# A minibinder interface on Meloidogyne Abitram

Target, the Abitram protein of Meloidogyne (possibly a single domain of it): MNPPIYPSYIERTFNSFTLVNNPGIRYLKHPTGVIILTLSSDHELIKNKETLKIVSINWNIPGKKKNGEKDRSKLEVNGKGKKGGLQLMPDTRICIIKDDNGCEYTIRAGLKAILLEVNSERLNNNPNLIVDAVDNHGFVAILIVPNSS

Starting design, an 81-residue minibinder: MKVQAILELIFIIENGDAFDESEELVEELLKDYEKSKKSGNEILRKFILDVLKNYVDYALIYGEEEDRESIEELREEIKNL

Computed backbone of the complex, before any changes:
């Protein structure tokens, strides 16, 4: 007897969605409130992946000098302290992608959330994963949205 | 702690990859579970626990017979978390 086809853990557990205010970005939301942020098939870099190469991804987002630059790749989760991540507003930048023509693409949060971690170690070593492995190791960031009780 | 280890285990489940690659990830996730519990990060603690439970369910169904005893031990350990 052949085993039944089984829905994958992601398919049965995560809700996949996009936001009109943040085109080209896909969110995979777990019931706990964890969100995996990826590029969606509508992103310009995905549409042009046959002709564009990604040169770099900058996680160090410039800000006011008194606030200093905030490097998303240096966030720590579960440390002792008052905060467990970076507070995001919909327009908060997460990273800036540069292609081999010198064009820049800003990735924004798109929603209120807390940024836990960015995929900087893997993507700094192989930036093209962000377009080549969107369903796998090429995710952009991990966020949380607190659930209401 | 790196939340990426949690995603790596999810990707093993999704891709049907070899289970010998998962042992180190499971050990890392158990450490991350304890860190999130001590820091009070309940969202992450529950996420890690859900991933571990789904890995055990997957491994009991599709895993090699030689690994079954260790997977059942992991299942019992998870019940105490």
């Amino acid at each position: 007897m052949n085993p039944p086809i089984y829905p994958s853990y992601i398919e049965r557990t995560f809700n996949s969605f996009t936001l009109v205010n943040n085109p080209g970005i896909r969110y995979l939301k777990h019931p706990t409130g964890v969100i995996i942020l990826t590029l969606s098939s509508d992103h310009e870099l995905i549409k042009n992946k046959e002709t564009l190469k990604i040169v770099s991804i900058n996680w160090n987002i410039p800000g006011k000098k008194k606030n200093g630059e905030k490097d998303r790749s240096k966030l720590e989760v579960n440390g002792k302290g008052k905060k467990g991540g970076l507070q995001l507003m919909p327009d908060t930048r997460i990273c800036i992608i540069k292609d081999d023509n010198g064009c820049e693409y800003t990735i924004r949060a798109g929603l209120k959330a807390i940024l836990l971690e960015v995929n900087s170690e893997r993507l700094n070593n192989n930036p093209n994963l962000i377009v080549d492995a969107v369903d796998n190791h090429g995710f952009v960031a991990i966020l949380i949205v607190p659930n209401s009780s | 702690m790196k939340v990426q280890a949690i995603l790596e285990l999810i990707f093993i489940i999704e891709n049907g990859d070899a289970f010998d690659e998962s042992e180190e990830l499971v050990e890392e996730l158990l450490k991350d579970y304890e860190k999130s519990k001590k820091s009070g990060n309940e969202i992450l603690r529950k996420f890690i626990l859900d991933v571990l439970k789904n890995y055990v369910d997957y491994a009991l169904i599709y895993g090699e017979e030689e690994d079954r005893e260790s997977i059942e031990e992991l299942r019992e350990e998870i019940k105490n978390l």

The site on the target combines a helical stretch around Tyr9, strands carrying His30, Val34, Ile36, Glu117 and Ile142, and a loop containing Asn136 and Phe139. The binder meets it mainly through helices 1 and 3. Every structure here is predicted, and every binding outcome is inferred from those predictions, not measured. Each candidate applies its changes to the working design, the best so far, and is compared with it.

## Phe47 and the target's strands

The first candidate combines M1L, N41Q and F47Y. In the binder, Met1 and loop residue Asn41 only graze the target, while Phe47 of helix 3 rests on target Phe14, His30 and Val34. Predicted binding is greatly reduced. Tyr47 keeps those partners and adds target Thr32, and Gln41 reaches target Lys83, but helix 1 loses contacts with target Ile142, Phe139 and Ser8. The binder may sit differently, though no single change can be blamed.

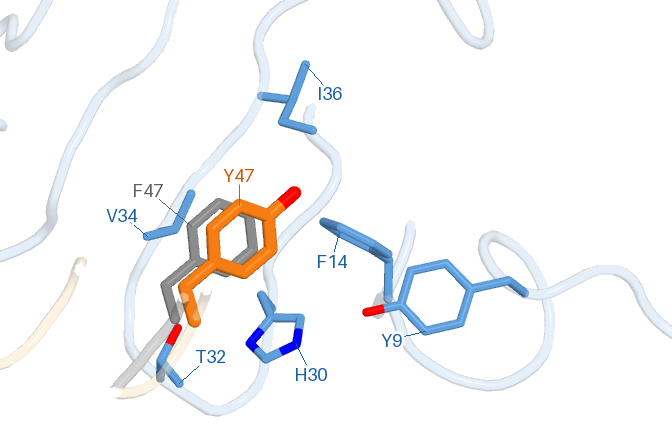
F47Y beside target Phe14, His30, Thr32 and Val34, with the old side chain gray, the new one orange and target residues blue. The close-ups each come from a single predicted structure, whose polar contacts are dashed; the text counts only contacts that most of the models share.

Next, Q4L accompanies F47L. Gln4, in helix 1, hydrogen-bonds to target Asn119 and lies against Phe139. This candidate scores below the working design. Leu4 gains target Glu117 but has no polar side chain for Asn119, and the smaller Leu47 no longer reaches target Phe14. Either loss could matter.

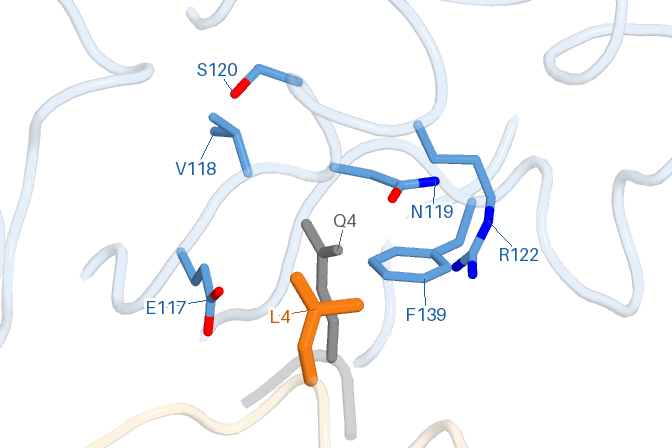
Q4L among target Glu117, Asn119, Arg122 and Phe139.

E8F, I43V and F47H alter both helices: Glu8 forms a salt bridge with target Arg122, Ile43 touches target Thr32 and Ile144, and Phe47 covers the patch around Val34. Computed binding goes down sharply, and no reliable pose emerges. Losing a charge pair while shrinking two nonpolar side chains is a plausible cause.

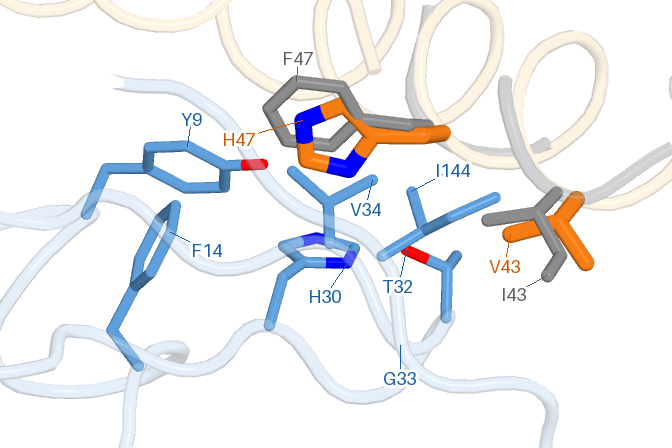
F47H and I43V laid onto the working design's pose, near target Phe14, His30, Val34 and Ile144.

In another candidate, F47M joins F11L and N15G. Besides Phe47, this replaces Phe11, which lies on target Asn136, His137 and Phe139, and Asn15, which brushes Asn136. The combination is predicted to be very harmful. Met47 retains the old partners, but Leu11 loses target Phe139 and Gln4 loses its bond to Asn119, suggesting that helix 1 is less well seated.

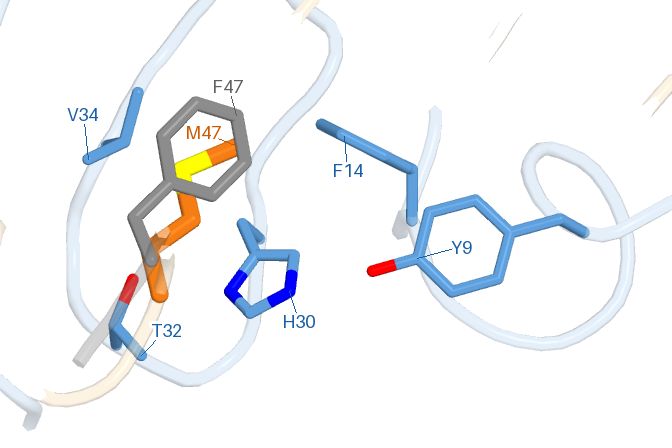
F47M against target Phe14, His30, Thr32 and Val34.

## The flanks of helices 1 and 3

E14Y is paired with I43M, at the position next to target Thr32 and Ile144. The binder's Glu14 hydrogen-bonds to target Ser8 and to the backbone of Tyr9 and Ile10. Predicted binding is reduced. Met43 spreads onto target Gly33 and Val34, but Tyr14 only leans on Ser8. The added packing probably cannot replace a carboxylate suited to accepting backbone hydrogen bonds.

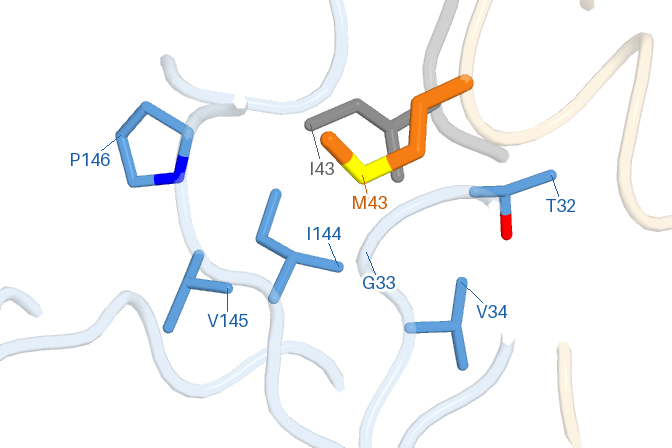
I43M beside target Thr32, Gly33, Val34 and Ile144.

F47Y returns with Q4A and S36D. Gln4 is the partner of target Asn119, Phe47 sits by His30, and Ser36 in helix 2 makes no lasting contact. Computed binding goes down. Ala4 cannot make the Asn119 bond, and, as in the earlier Tyr47 candidate, Leu7 loses target Ile142 and Phe11 loses Phe139. The repetition hints that the added hydroxyl shifts the binder.

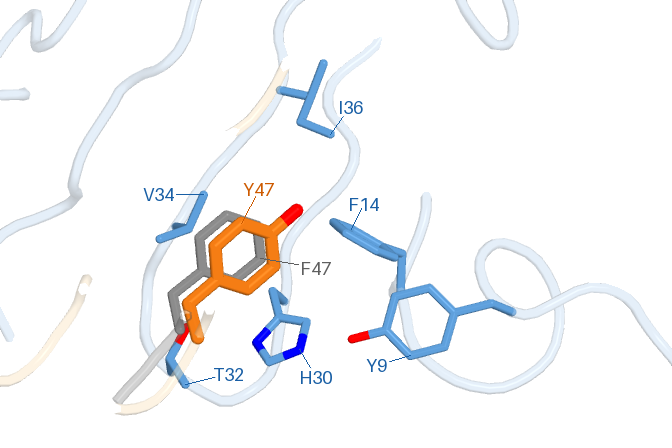
F47Y with target Tyr9, Phe14, His30, Thr32 and Val34.

K2F replaces an N-terminal lysine lying against target Glu117, while I43L reshapes the side chain on Thr32 and Ile144. The pair is predicted to be harmful. Phe2 moves to target Val77 and Asn78, and Leu43 loses Thr32. A positive charge may suit this acidic edge better than a ring does.

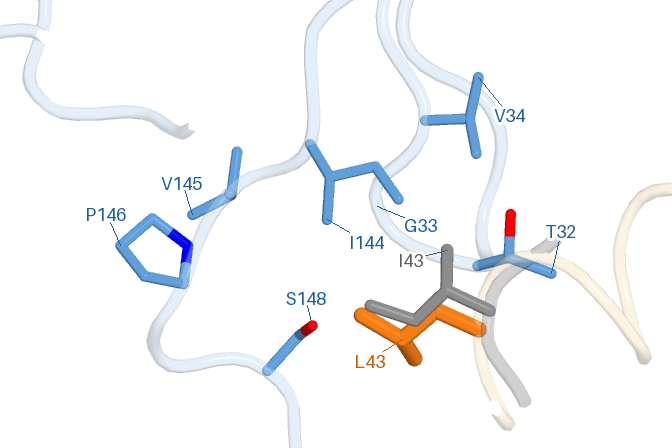
I43L near target Thr32, Val34 and Ile144.

M1L, L44Q and V51W come together next. Met1 and Leu44 skim target Val77, and Val51 in helix 3 rests on target Tyr9. The candidate scores far below the working design, with no dependable placement on the target. Tryptophan may be too bulky beside Tyr9, but without a pose this is conjecture.

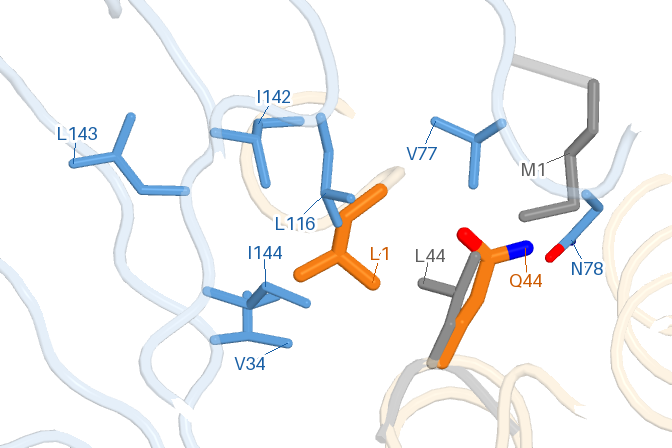
M1L and L44Q laid onto the working design's pose, near target Val77, Leu116 and Ile144.

## Helix 1 and the surface around target Ile142

L7Q is tested with N41L and N54V. Leu7 lies among target Ile36, Phe139 and Ile142, Asn41 grazes Val77, and Asn54 touches target Tyr9 and hydrogen-bonds to Arg12. Predicted binding is reduced. Gln7 keeps only Phe139, Val54 gives up the Arg12 bond, and Leu41 remains peripheral. A polar amide seems a poor match for this hydrophobic patch.

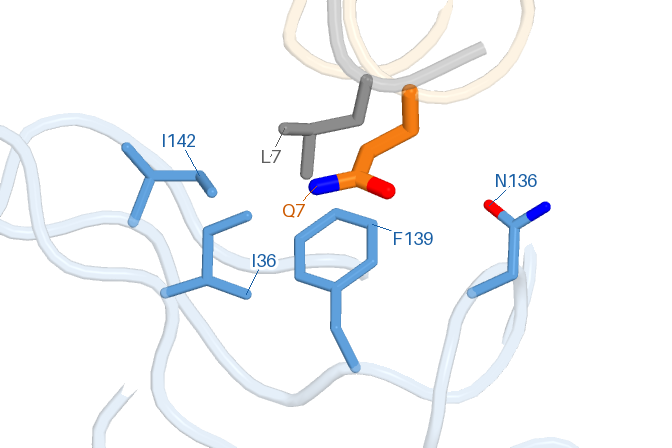
L7Q facing target Ile36, Phe139 and Ile142.

L7S alters the same hydrophobic contact, alongside L44H and K46W, whose original residues only brush target Val77 and Thr32, respectively. Computed binding goes down steeply. Ser7 finds a hydrogen bond to target Arg122 but leaves both isoleucines, Gln4 loses its hold, and His44 and Trp46 add little. Lost nonpolar packing is a likely contributor.

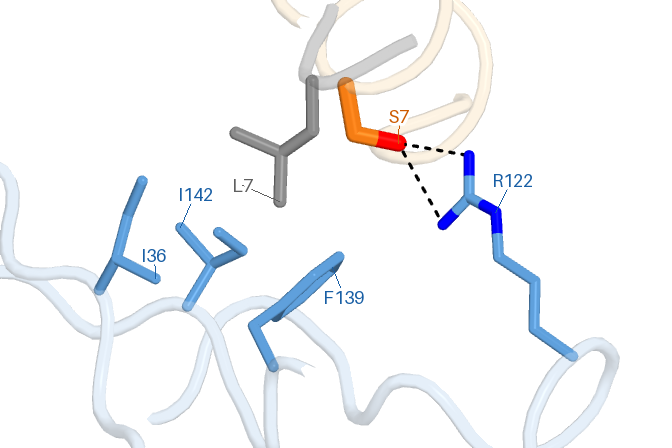
L7S among target Ile36, Arg122, Phe139 and Ile142.

The following candidate carries V3L, D32N and L44R. Val3 sits on target Glu117 and Ile142, with a backbone hydrogen bond to Glu117; Asp32 has no stable partner, and Leu44 skims target Val77. It scores below the working design. Leu3 preserves the hydrogen bond but not the packing on Glu117, while Arg44 and Asn32 find no steady partner. These small differences do not clearly explain the result.

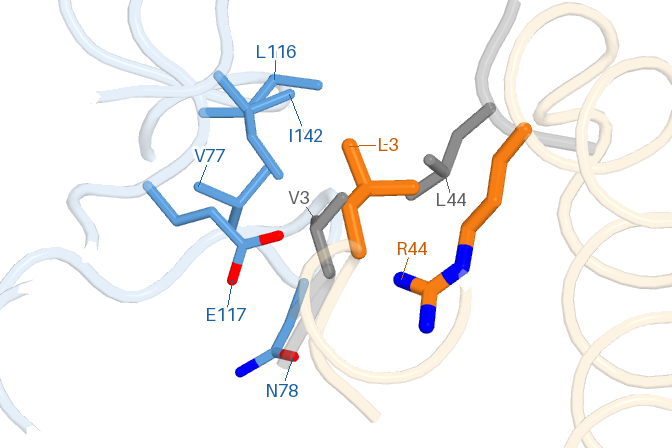
V3L and L44R near target Val77, Leu116, Glu117 and Ile142.

V3A and L7F change two residues that share target Ile142, while D50P replaces an aspartate hydrogen-bonded to target Tyr9 and His30. Together they are predicted to be severely harmful, and the complex cannot be modelled with confidence. Proline may disrupt helix 3 as well as removing those bonds, so phenylalanine at position 7 cannot be judged separately.

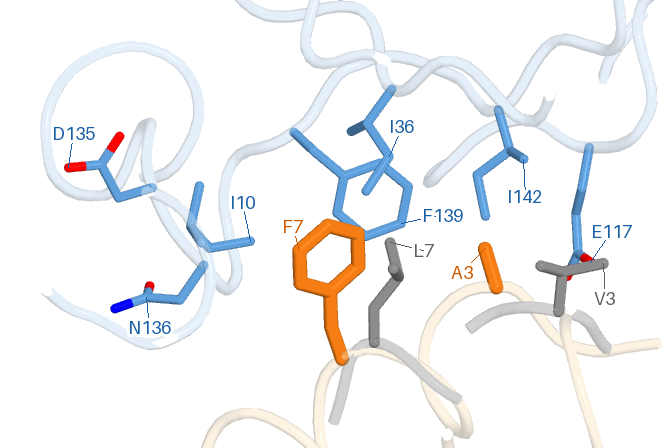
L7F and V3A near target Ile36, Glu117, Phe139 and Ile142.

## Polar and aromatic contacts along the helices

Q4R, F11N and D50G replace the binder's partners for target Asn119, the Asn136 loop, and Tyr9 and His30, respectively. Predicted binding is much reduced. Arg4 pairs with target Glu121 but approaches the like-charged Arg122, while Asn11 and Gly50 scarcely reach the surface. One new salt bridge apparently cannot offset the lost ring and hydrogen bonds.

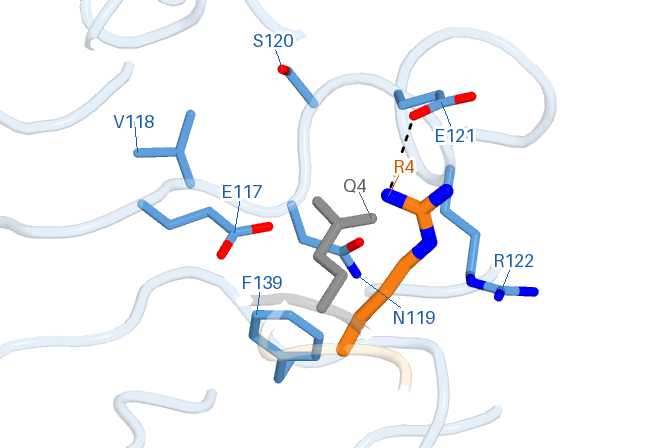
Q4R among target Asn119, Glu121, Arg122 and Phe139.

L7V, E8K and V51F affect the leucine on target Ile36, Phe139 and Ile142, the glutamate paired with Arg122, and the valine on Tyr9. Computed binding goes down. Val7 reaches neither isoleucine, and Lys8 has no steady partner. Phe51 stays on target Tyr9, but Asp50 loses its hydrogen bond there. Shorter reach and charge reversal probably both contribute.

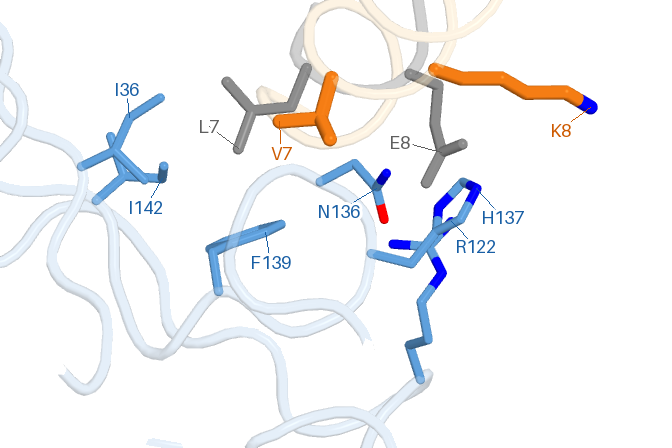
L7V and E8K near target Ile36, Arg122, Phe139 and Ile142.

E14D and N15L alter neighbors in helix 1: Glu14 bonds to target Ser8 and the backbone of Tyr9 and Ile10, and Asn15 brushes Asn136. Predicted binding is improved, and this candidate replaces the starting sequence as the working design. Asp14 loses the Ser8 hydrogen bond but keeps the backbone bonds and packs against Tyr9, while Leu15 settles on Asn136. The shorter acid may fit more closely, though the gain could come from either change.

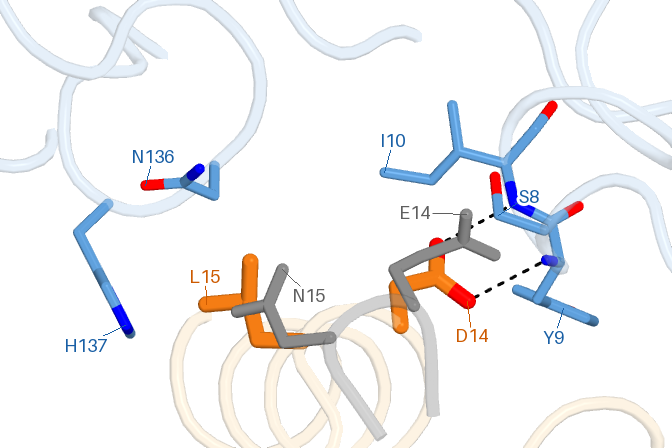
E14D and N15L beside target Ser8, Tyr9, Ile10 and Asn136.

On this background come L7M, L15N and S36A. Leu7 occupies the patch of target Ile36, Phe139 and Ile142, Leu15 rests on Asn136, and Ser36 has no lasting contact. The candidate scores above the working design and takes its place. Met7 retains the whole patch, plausibly because it is long, flexible and nonpolar. The restored Asn15 now hydrogen-bonds to target Asn136, while Ala36 stays off the interface and may stabilize helix 2. Their contributions cannot be separated.

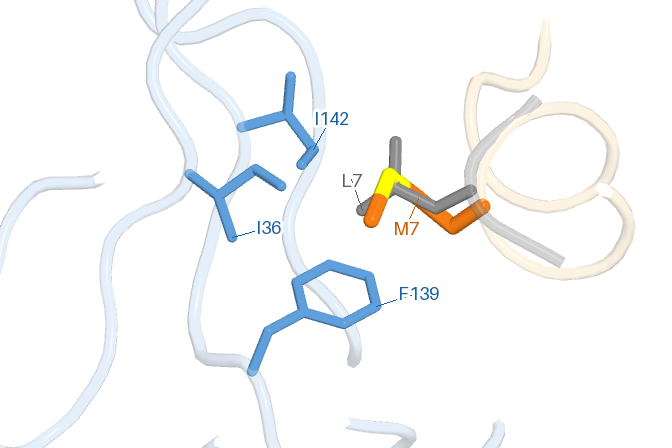
L7M against target Ile36, Phe139 and Ile142.

## The assembled interface

This last candidate is the best overall. It carries L7M, E14D and S36A, has a confidently modelled interface, and scores far above the starting design in predicted binding.

Final design: MKVQAIMELIFIIDNGDAFDESEELVEELLKDYEKAKKSGNEILRKFILDVLKNYVDYALIYGEEEDRESIEELREEIKNL

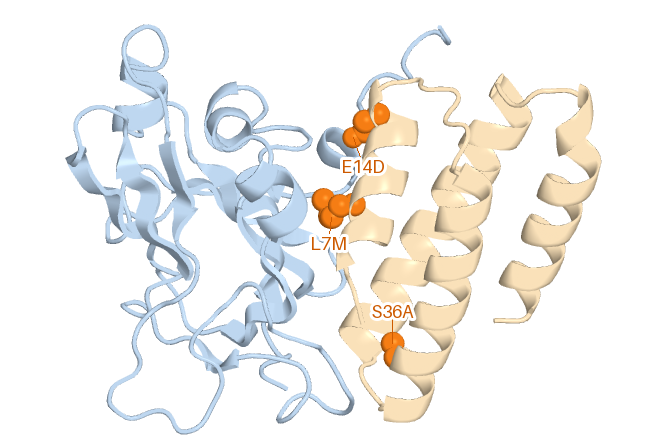
The final complex, with the target pale blue, the binder pale orange and side chains that differ from the start as orange spheres.

Because changes always came in groups, the preferences at individual positions are inferences. On helix 1, the predictions favor a long aliphatic side chain, methionine or leucine, at position 7 to span target Ile36, Phe139 and Ile142, flanked by Val3 and the ring of Phe11. They also favor acids at position 8, facing target Arg122, and at position 14, facing the backbone of Tyr9 and Ile10. In the final model, binder Asn15 bonds to target Asn136, and Lys2 and Gln4 engage the acidic edge at Glu117 and Glu121.

On helix 3, the predictions favor keeping Ile43 on target Thr32 and Ile144, Phe47 on Phe14, His30 and Val34, and a compact Val51 on Tyr9. Binder Asp50 supplies hydrogen bonds to target Tyr9 and His30, and Asn54 to Arg12. The predictions argue against short or polar residues at position 7, loss of the rings at 11 and 47, tyrosine at 47, positive charge near target Arg122, and proline or glycine at 50. Extra peripheral contacts are not expected to compensate for losing these central ones.